# Nanobody mutations at a surface of an archaeal Mrr domain protein

The site poses a mixed chemical problem: nonpolar side chains on strands and a helix lie beside charged residues, so a binder must cover the former without leaving the latter buried and unpaired. The target is a type IV restriction endonuclease Mrr domain-containing protein from a Candidatus Bathyarchaeota archaeon, and the binder is a 118-residue nanobody. All structures and outcomes are computed predictions, not laboratory measurements.

Target: MSIRRSRTQPYEKGRGFEYKVKRHLEGVGYTVFRSGGSRGPADLVAIKRDEVLLIQCRLHGYLNPKRRERLRVLAGNLGARAILAYREGRRLTLEVIWGGGGGGGR

Starting nanobody: QVQLVESGGGLVQPGGSLRLSCVASGFTISNSIINWFRQAPGKEREFVAGVIVSVGSTYYADSVKGRFTVSRDDAKNTVYLQMNSLKPEDTGVYYCKRFKSLYGPSLWGQGTQVTVSS

Structure prediction before any mutation:
Amino acid sequence: MSIRRSRTQPYEKGRGFEYKVKRHLEGVGYTVFRSGGSRGPADLVAIKRDEVLLIQCRLHGYLNPKRRERLRVLAGNLGARAILAYREGRRLTLEVIWGGGGGGGR
Amino acid sequence: QVQLVESGGGLVQPGGSLRLSCVASGFTISNSIINWFRQAPGKEREFVAGVIVSVGSTYYADSVKGRFTVSRDDAKNTVYLQMNSLKPEDTGVYYCKRFKSLYGPSLWGQGTQVTVSS
Repeated sequence: MSIRRSRTQPYEKGRGFEYKVKRHLEGVGYTVFRSGGSRGPADLVAIKRDEVLLIQCRLHGYLNPKRRERLRVLAGNLGARAILAYREGRRLTLEVIWGGGGGGGR
Repeated sequence: QVQLVESGGGLVQPGGSLRLSCVASGFTISNSIINWFRQAPGKEREFVAGVIVSVGSTYYADSVKGRFTVSRDDAKNTVYLQMNSLKPEDTGVYYCKRFKSLYGPSLWGQGTQVTVSS
């Protein structure tokens, strides 16, 4: 068996990656919505009965500092968790930008 | 006192329409995520639709997409659910919910009954 790490997967662009993240989160029990264009608070909103995630998807892991801060502030105001989803090698990584928990922020 | 109060439920024929209201007291909806859930007898509450009020983003369960619309009136501190083309399977108690935030714990309304019956 041969597993080769590709530097990038050229057909896995932004929309394809968002869908993969969406399916992953659905597999662990979230109801997940794509924001449907440029106006949403994040690329995905994931909902459980008592939890909301705001997820920005960046295949290569970069979210510029201004956008990162805007997501953090929005999540903090809403009581949501802010997540950056990216691929590192073959792994999907969900980085918590903001946890939403009492006293844990900063 | 902090609360959500739903109204506008009722008995309606299939194909009919209803508009539900969720009026907030003790906090301003502008900083909230407000969702509608519904519960049929013997079933768990299920997500129907919602809005992230500060940015105006709305989202819908597949079963209601195209038939239901969420809107709001900031001056009345109210979120609405317009329900069109109602089906018997839309029957249930409809609840609005505010998610936990910096402004307080999660909060449910008391619910309003919607019955779609021929």

Numbering is sequential along each chain and follows no antibody scheme. Each candidate is made from, and compared with, the template, meaning the best design so far.

(1) The first candidate is L102S+Y103N, and the prediction is essentially unchanged binding. In the binder's CDR3 loop, L102 rests against target G76, whereas serine only grazes target N77. Position 103 loses its faint contact with that asparagine. Neither original contact appears essential.

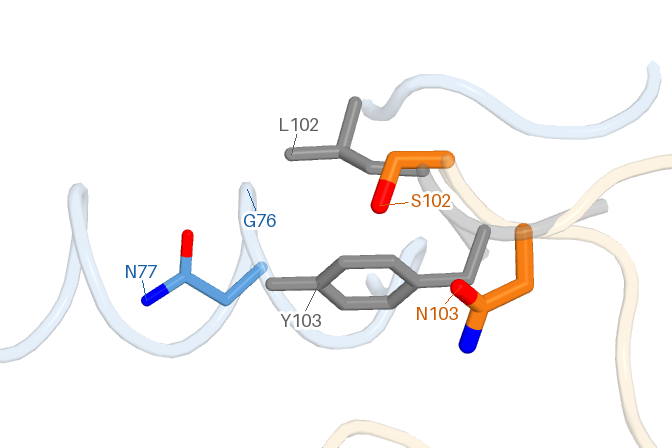
L102S+Y103N near target G76 and N77, with old side chains gray, new ones orange and target residues blue. These views use one predicted model apiece and draw its polar contacts as dashes; only those that persist from model to model count as bonds in the text.

(2) The modelled effect of I52L+F99L is to leave affinity about level. Binder position 52 trades target P41 for V45 and L54 while keeping L78. Position 99 retains target I47 and V52 but releases R49, D50 and E51. The pose shifts, costing binder K97 a hydrogen bond but adding CDR3 contacts with target D50 and G79, which may compensate.

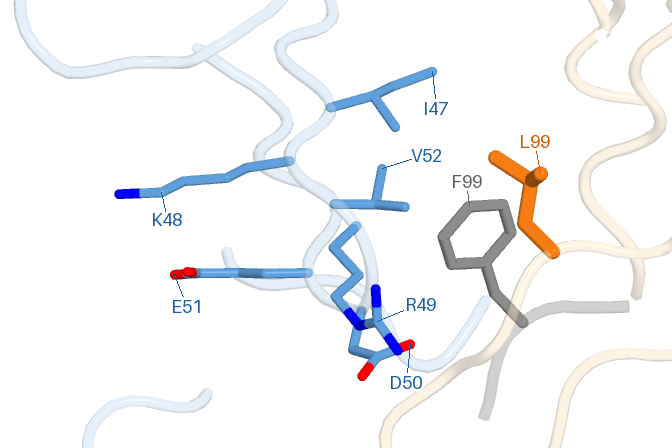
F99L with target I47, K48, R49, D50, E51 and V52.

(3) With S32T, the binder is expected to bind about as tightly. Serine and threonine at this CDR1 position both just brush target L78, so the extra methyl group apparently finds little to cover.

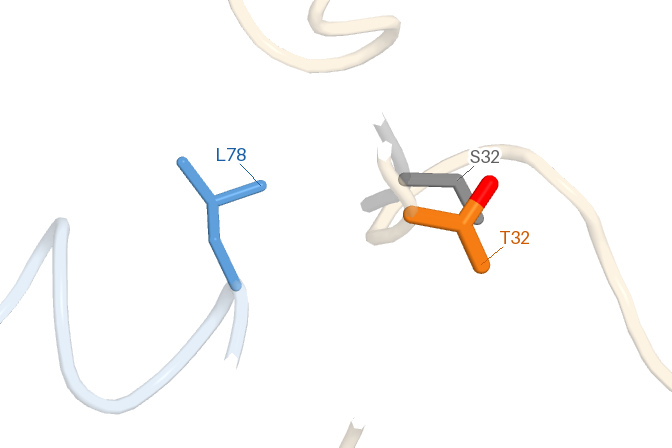
S32T beside target L78.

(4) For Y59E, the prediction is reduced binding. The CDR2 tyrosine lies against target F33 and I47, while the mutant yields no reliable pose. Replacing an aromatic ring with a carboxylate probably suits this nonpolar patch poorly.

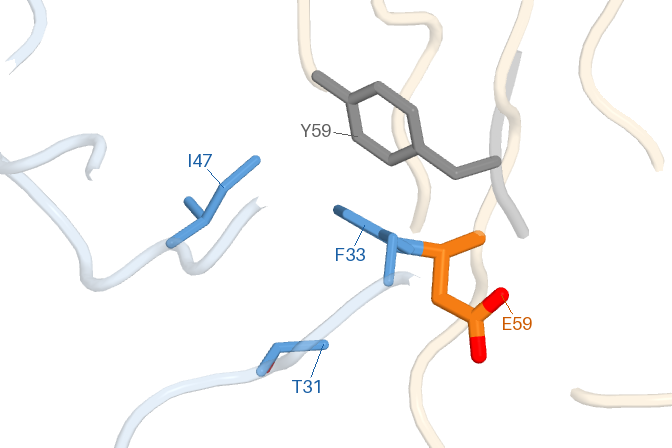
Y59E with target T31, F33 and I47.

(5) S32D+F99V lowers the computed affinity. Binder S32 only skims target L78, but F99 spans target I47 and R49 through V52. The mutant cannot be placed with confidence. Loss of the broad ring is a plausible cause, although the new aspartate may also contribute.

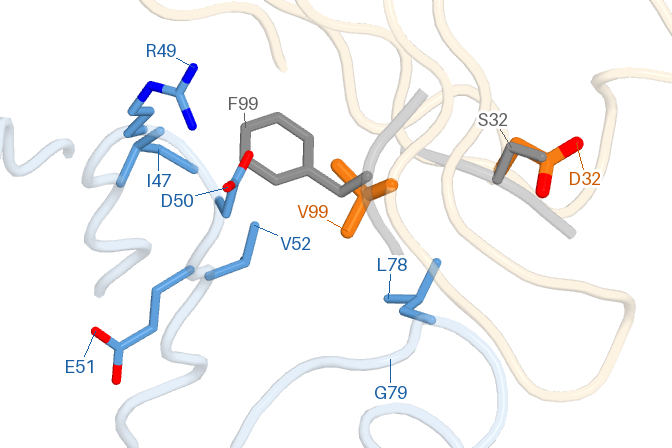
S32D+F99V with target I47, R49 through V52, L78 and G79.

(6) With S101T+L102I, binding is expected to stay about the same. Binder position 101 remains at the fringe of target N77, L78 and G79, and position 102 loosens from packing on target G76 to grazing G76 and N77. This edge seems tolerant of conservative changes.

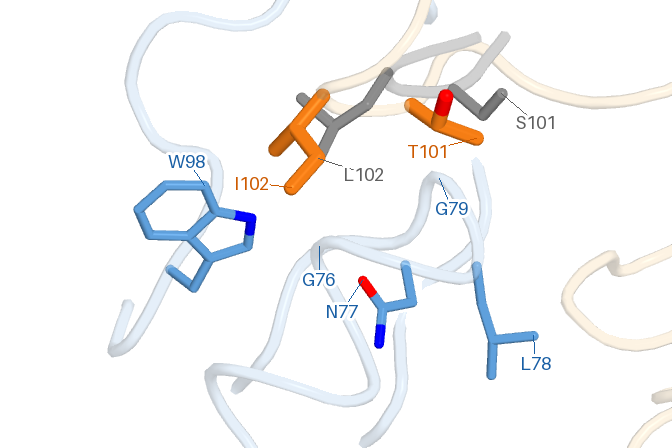
S101T+L102I with target G76 through G79 and W98.

(7) The next candidate, K97E+Y103F, is predicted to weaken binding. Binder K97 forms a salt bridge with target D50 and a hydrogen bond to the backbone of target R49, whereas Y103 hardly reaches target N77. No dependable pose emerges for the mutant. Repulsion between glutamate and target D50 is a likely explanation, but the mutations are not separated.

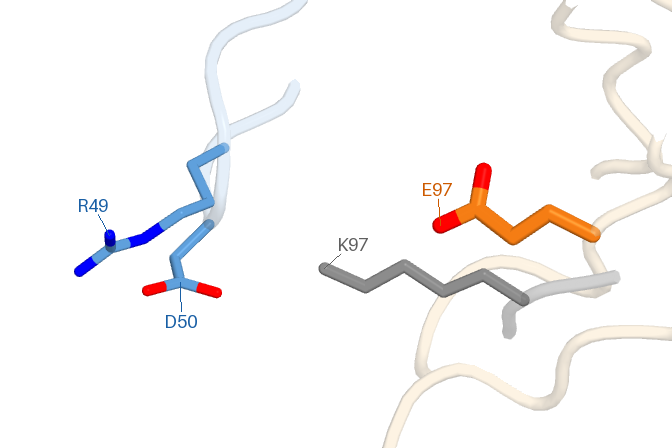
K97E with target R49 and D50.

(8) N31R leaves modelled affinity roughly unchanged. The CDR1 asparagine makes only marginal contact with target N77 and L78. The mutant's pose is uncertain, so the contacts cannot explain this result, and it deserves caution.

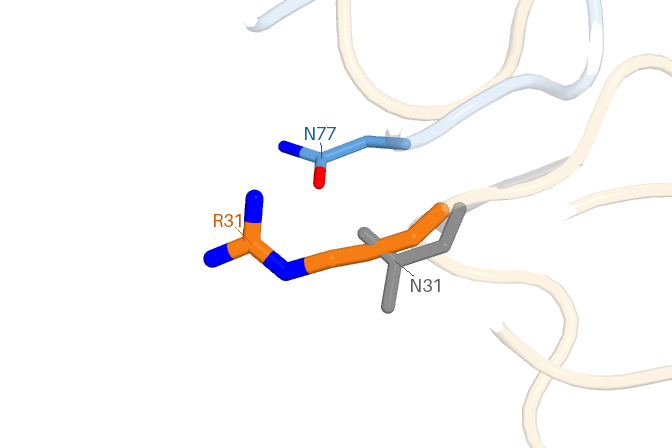
N31R near target N77.

(9) With S32Y, the binder is expected to hold about as tightly as before. Despite its size, tyrosine only grazes target L78, as serine does. Binder L102 gains contact with target N77 without evident benefit, and the starting design remains the template.

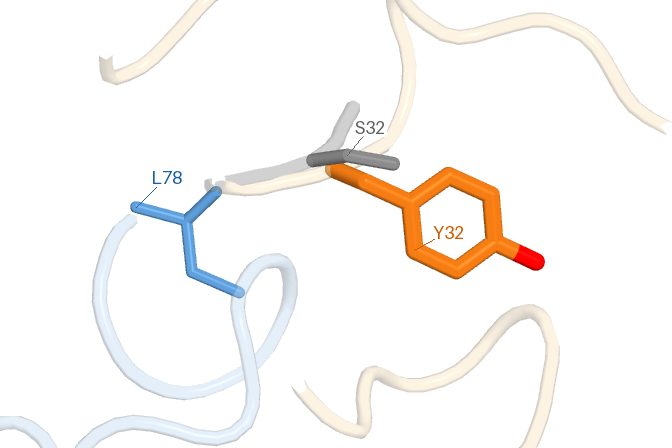
S32Y beside target L78.

(10) For L102P, the prediction is enhanced binding. Packing at this CDR3 position moves from target G76 to N77, near the end of the helix. Proline restricts the backbone and may steady a loop shape that fits there. L102P is carried forward into the template.

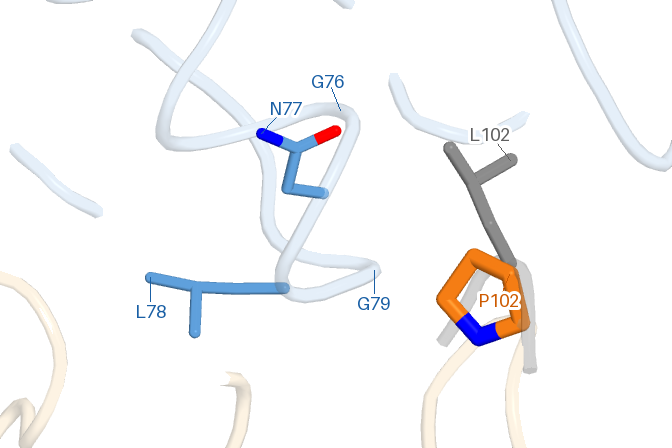
L102P with target G76, N77, L78 and G79.

(11) T58V+P102V keeps computed affinity near that of the new template. Binder position 58 loses a backbone hydrogen bond to target G36, and V102 only brushes target G76 and N77. Binder F37 and F99 gain packing on target R49, although binder R45 also approaches that like charge. These changes may offset one another, so proline is not shown to be indispensable. The template keeps T58 and P102.

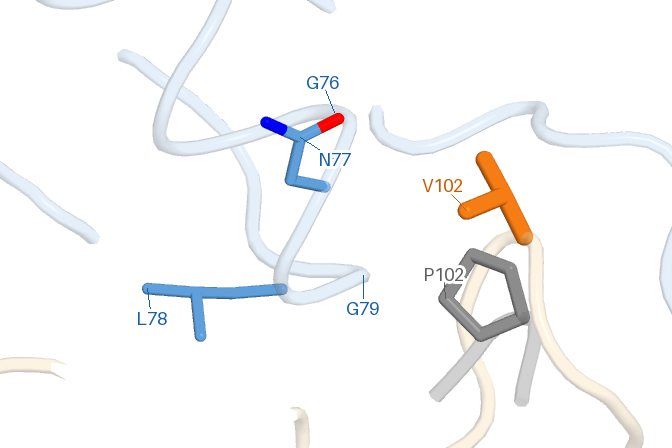
P102V with target G76, N77, L78 and G79.

(12) With S57E, no real change in binding is expected. The CDR2 serine scarcely meets the target, whereas glutamate hydrogen-bonds to target S35 and lies against S35 and P41. Binder F37, R45 and F99 again close in on target R49. The cost of stripping water from a carboxylate may cancel the added contacts.

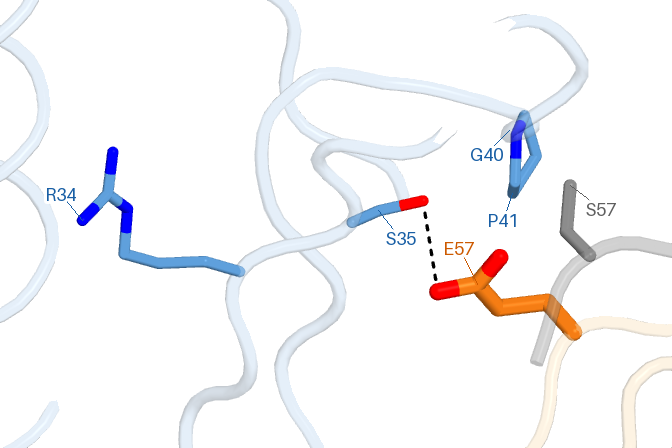
S57E with target R34, S35, G40 and P41.

(13) The candidate N35F is predicted to enhance binding greatly. The CDR1 asparagine hardly reaches target I47, but phenylalanine packs against both target F33 and I47. Binder S106 also gains contact with target D50. The ring probably fills underused space over the nonpolar strands, where a polar amide offers little. N35F joins L102P in the template.

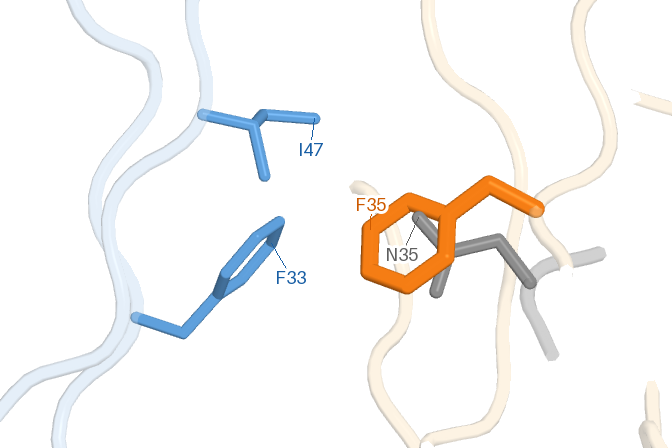
N35F with target F33 and I47.

(14) The modelled effect of S32K is lower affinity. In this template binder S32 has no persistent target contact, and lysine merely skims target L78. These contacts do not account for the loss.

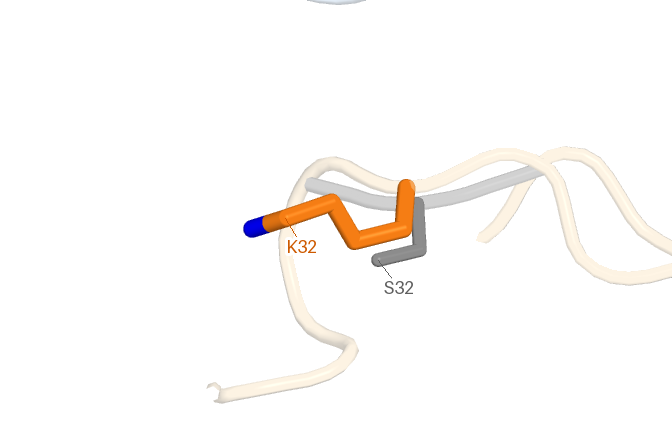
S32K, with no target residue close enough to be drawn.

(15) With Y59R, the binder is expected to bind far less tightly. Tyrosine here covers target F33 and V45, while arginine keeps only F33. Binder F35 also loses target F33, and binder V55 loses target L74. Together with Y59E, this suggests that the patch prefers an aromatic ring to a charge of either sign.

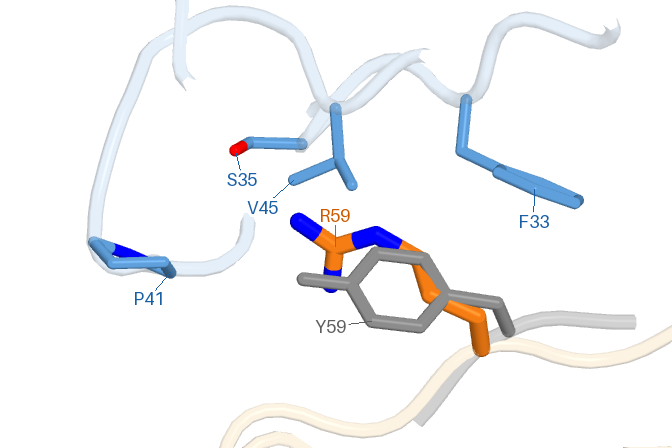
Y59R with target F33, S35, P41 and V45.

(16) For F99R, the prediction is sharply reduced binding. Arginine stays against target D50 and hydrogen-bonds to its backbone, but gives up target I47 and V52. Binder F35, V55 and S106 each lose an interaction too. Leucine keeps both nonpolar partners in candidate 2, so covering them appears more valuable than placing a positive charge near the acid.

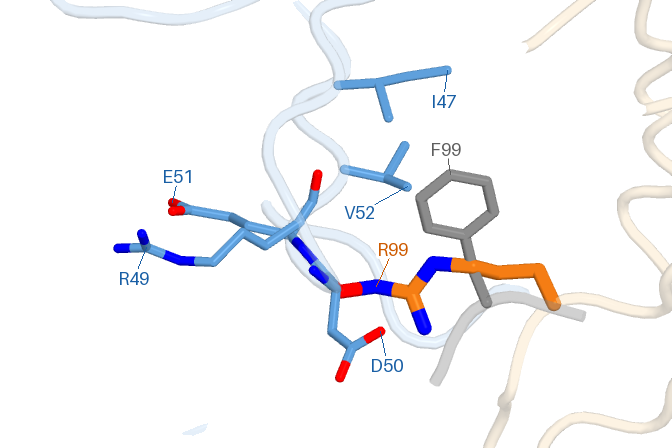
F99R with target I47 and R49 through V52.

(17) I33L+S101A lowers computed affinity substantially. Binder position 33, in CDR1, keeps target V52 but loses L78, and position 101 loses a faint contact with target G79. Elsewhere, binder I52, T58 and Y59 gain contacts while V55 and S106 lose them. Leucine's different branching may disturb the fit, though a role for alanine cannot be excluded.

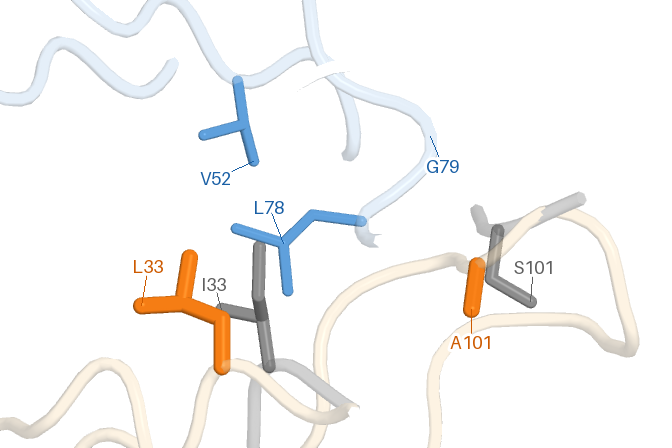
I33L+S101A with target V52, L78 and G79.

(18) With I33V+S101T, the binder is expected to bind more tightly. Valine preserves packing on target V52 and L78, threonine stays at the margin of target L78 and G79, and binder F99 gains target E51. Valine shares isoleucine's beta branching and may fit more compactly, but neither mutation is tested alone. Both are carried forward.

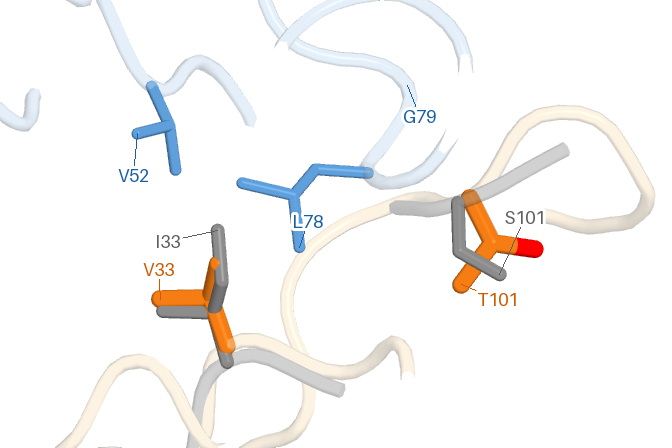
I33V+S101T with target V52, L78 and G79.

The best design overall is candidate 18, which carries I33V+N35F+S101T+L102P. It is predicted to bind far better than the starting nanobody, and its interface is modelled with confidence.

Final nanobody: QVQLVESGGGLVQPGGSLRLSCVASGFTISNSVIFWFRQAPGKEREFVAGVIVSVGSTYYADSVKGRFTVSRDDAKNTVYLQMNSLKPEDTGVYYCKRFKTPYGPSLWGQGTQVTVSS

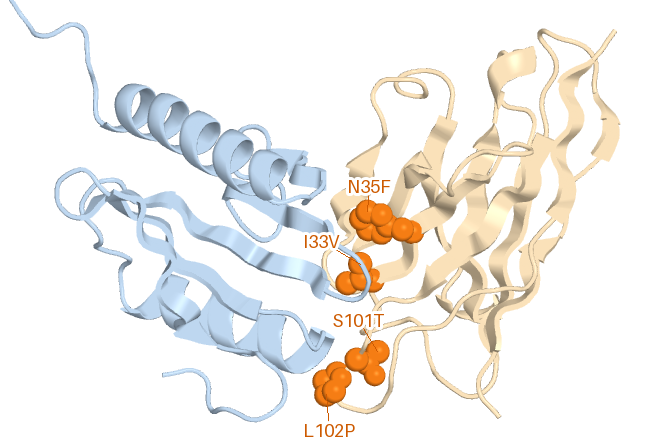
The final complex, with the target pale blue, the binder pale orange and the side chains of I33V+N35F+S101T+L102P as orange spheres.

The predictions favor a nonpolar center with a polar rim. Aromatic binder residues F35, F47 and Y59 gather around target F33, while binder F99 covers target I47 and V52, a role that leucine may also fill. A beta-branched side chain at binder position 33 appears to suit target V52 and L78. Binder I52 and V55 extend the nonpolar cover, and P102 fits the end of the target helix. At the rim, binder K97 and K100 form salt bridges with target D50 and E51, respectively, and binder S106 hydrogen-bonds to target D50.

The predictions disfavor either charge at binder position 59, arginine at 99 and lysine at 32. On the less direct evidence of paired mutations, S32D+F99V, K97E+Y103F and I33L+S101A are also best avoided. Added polar contacts offer little expected benefit when they come at the cost of packing over the target's nonpolar strands.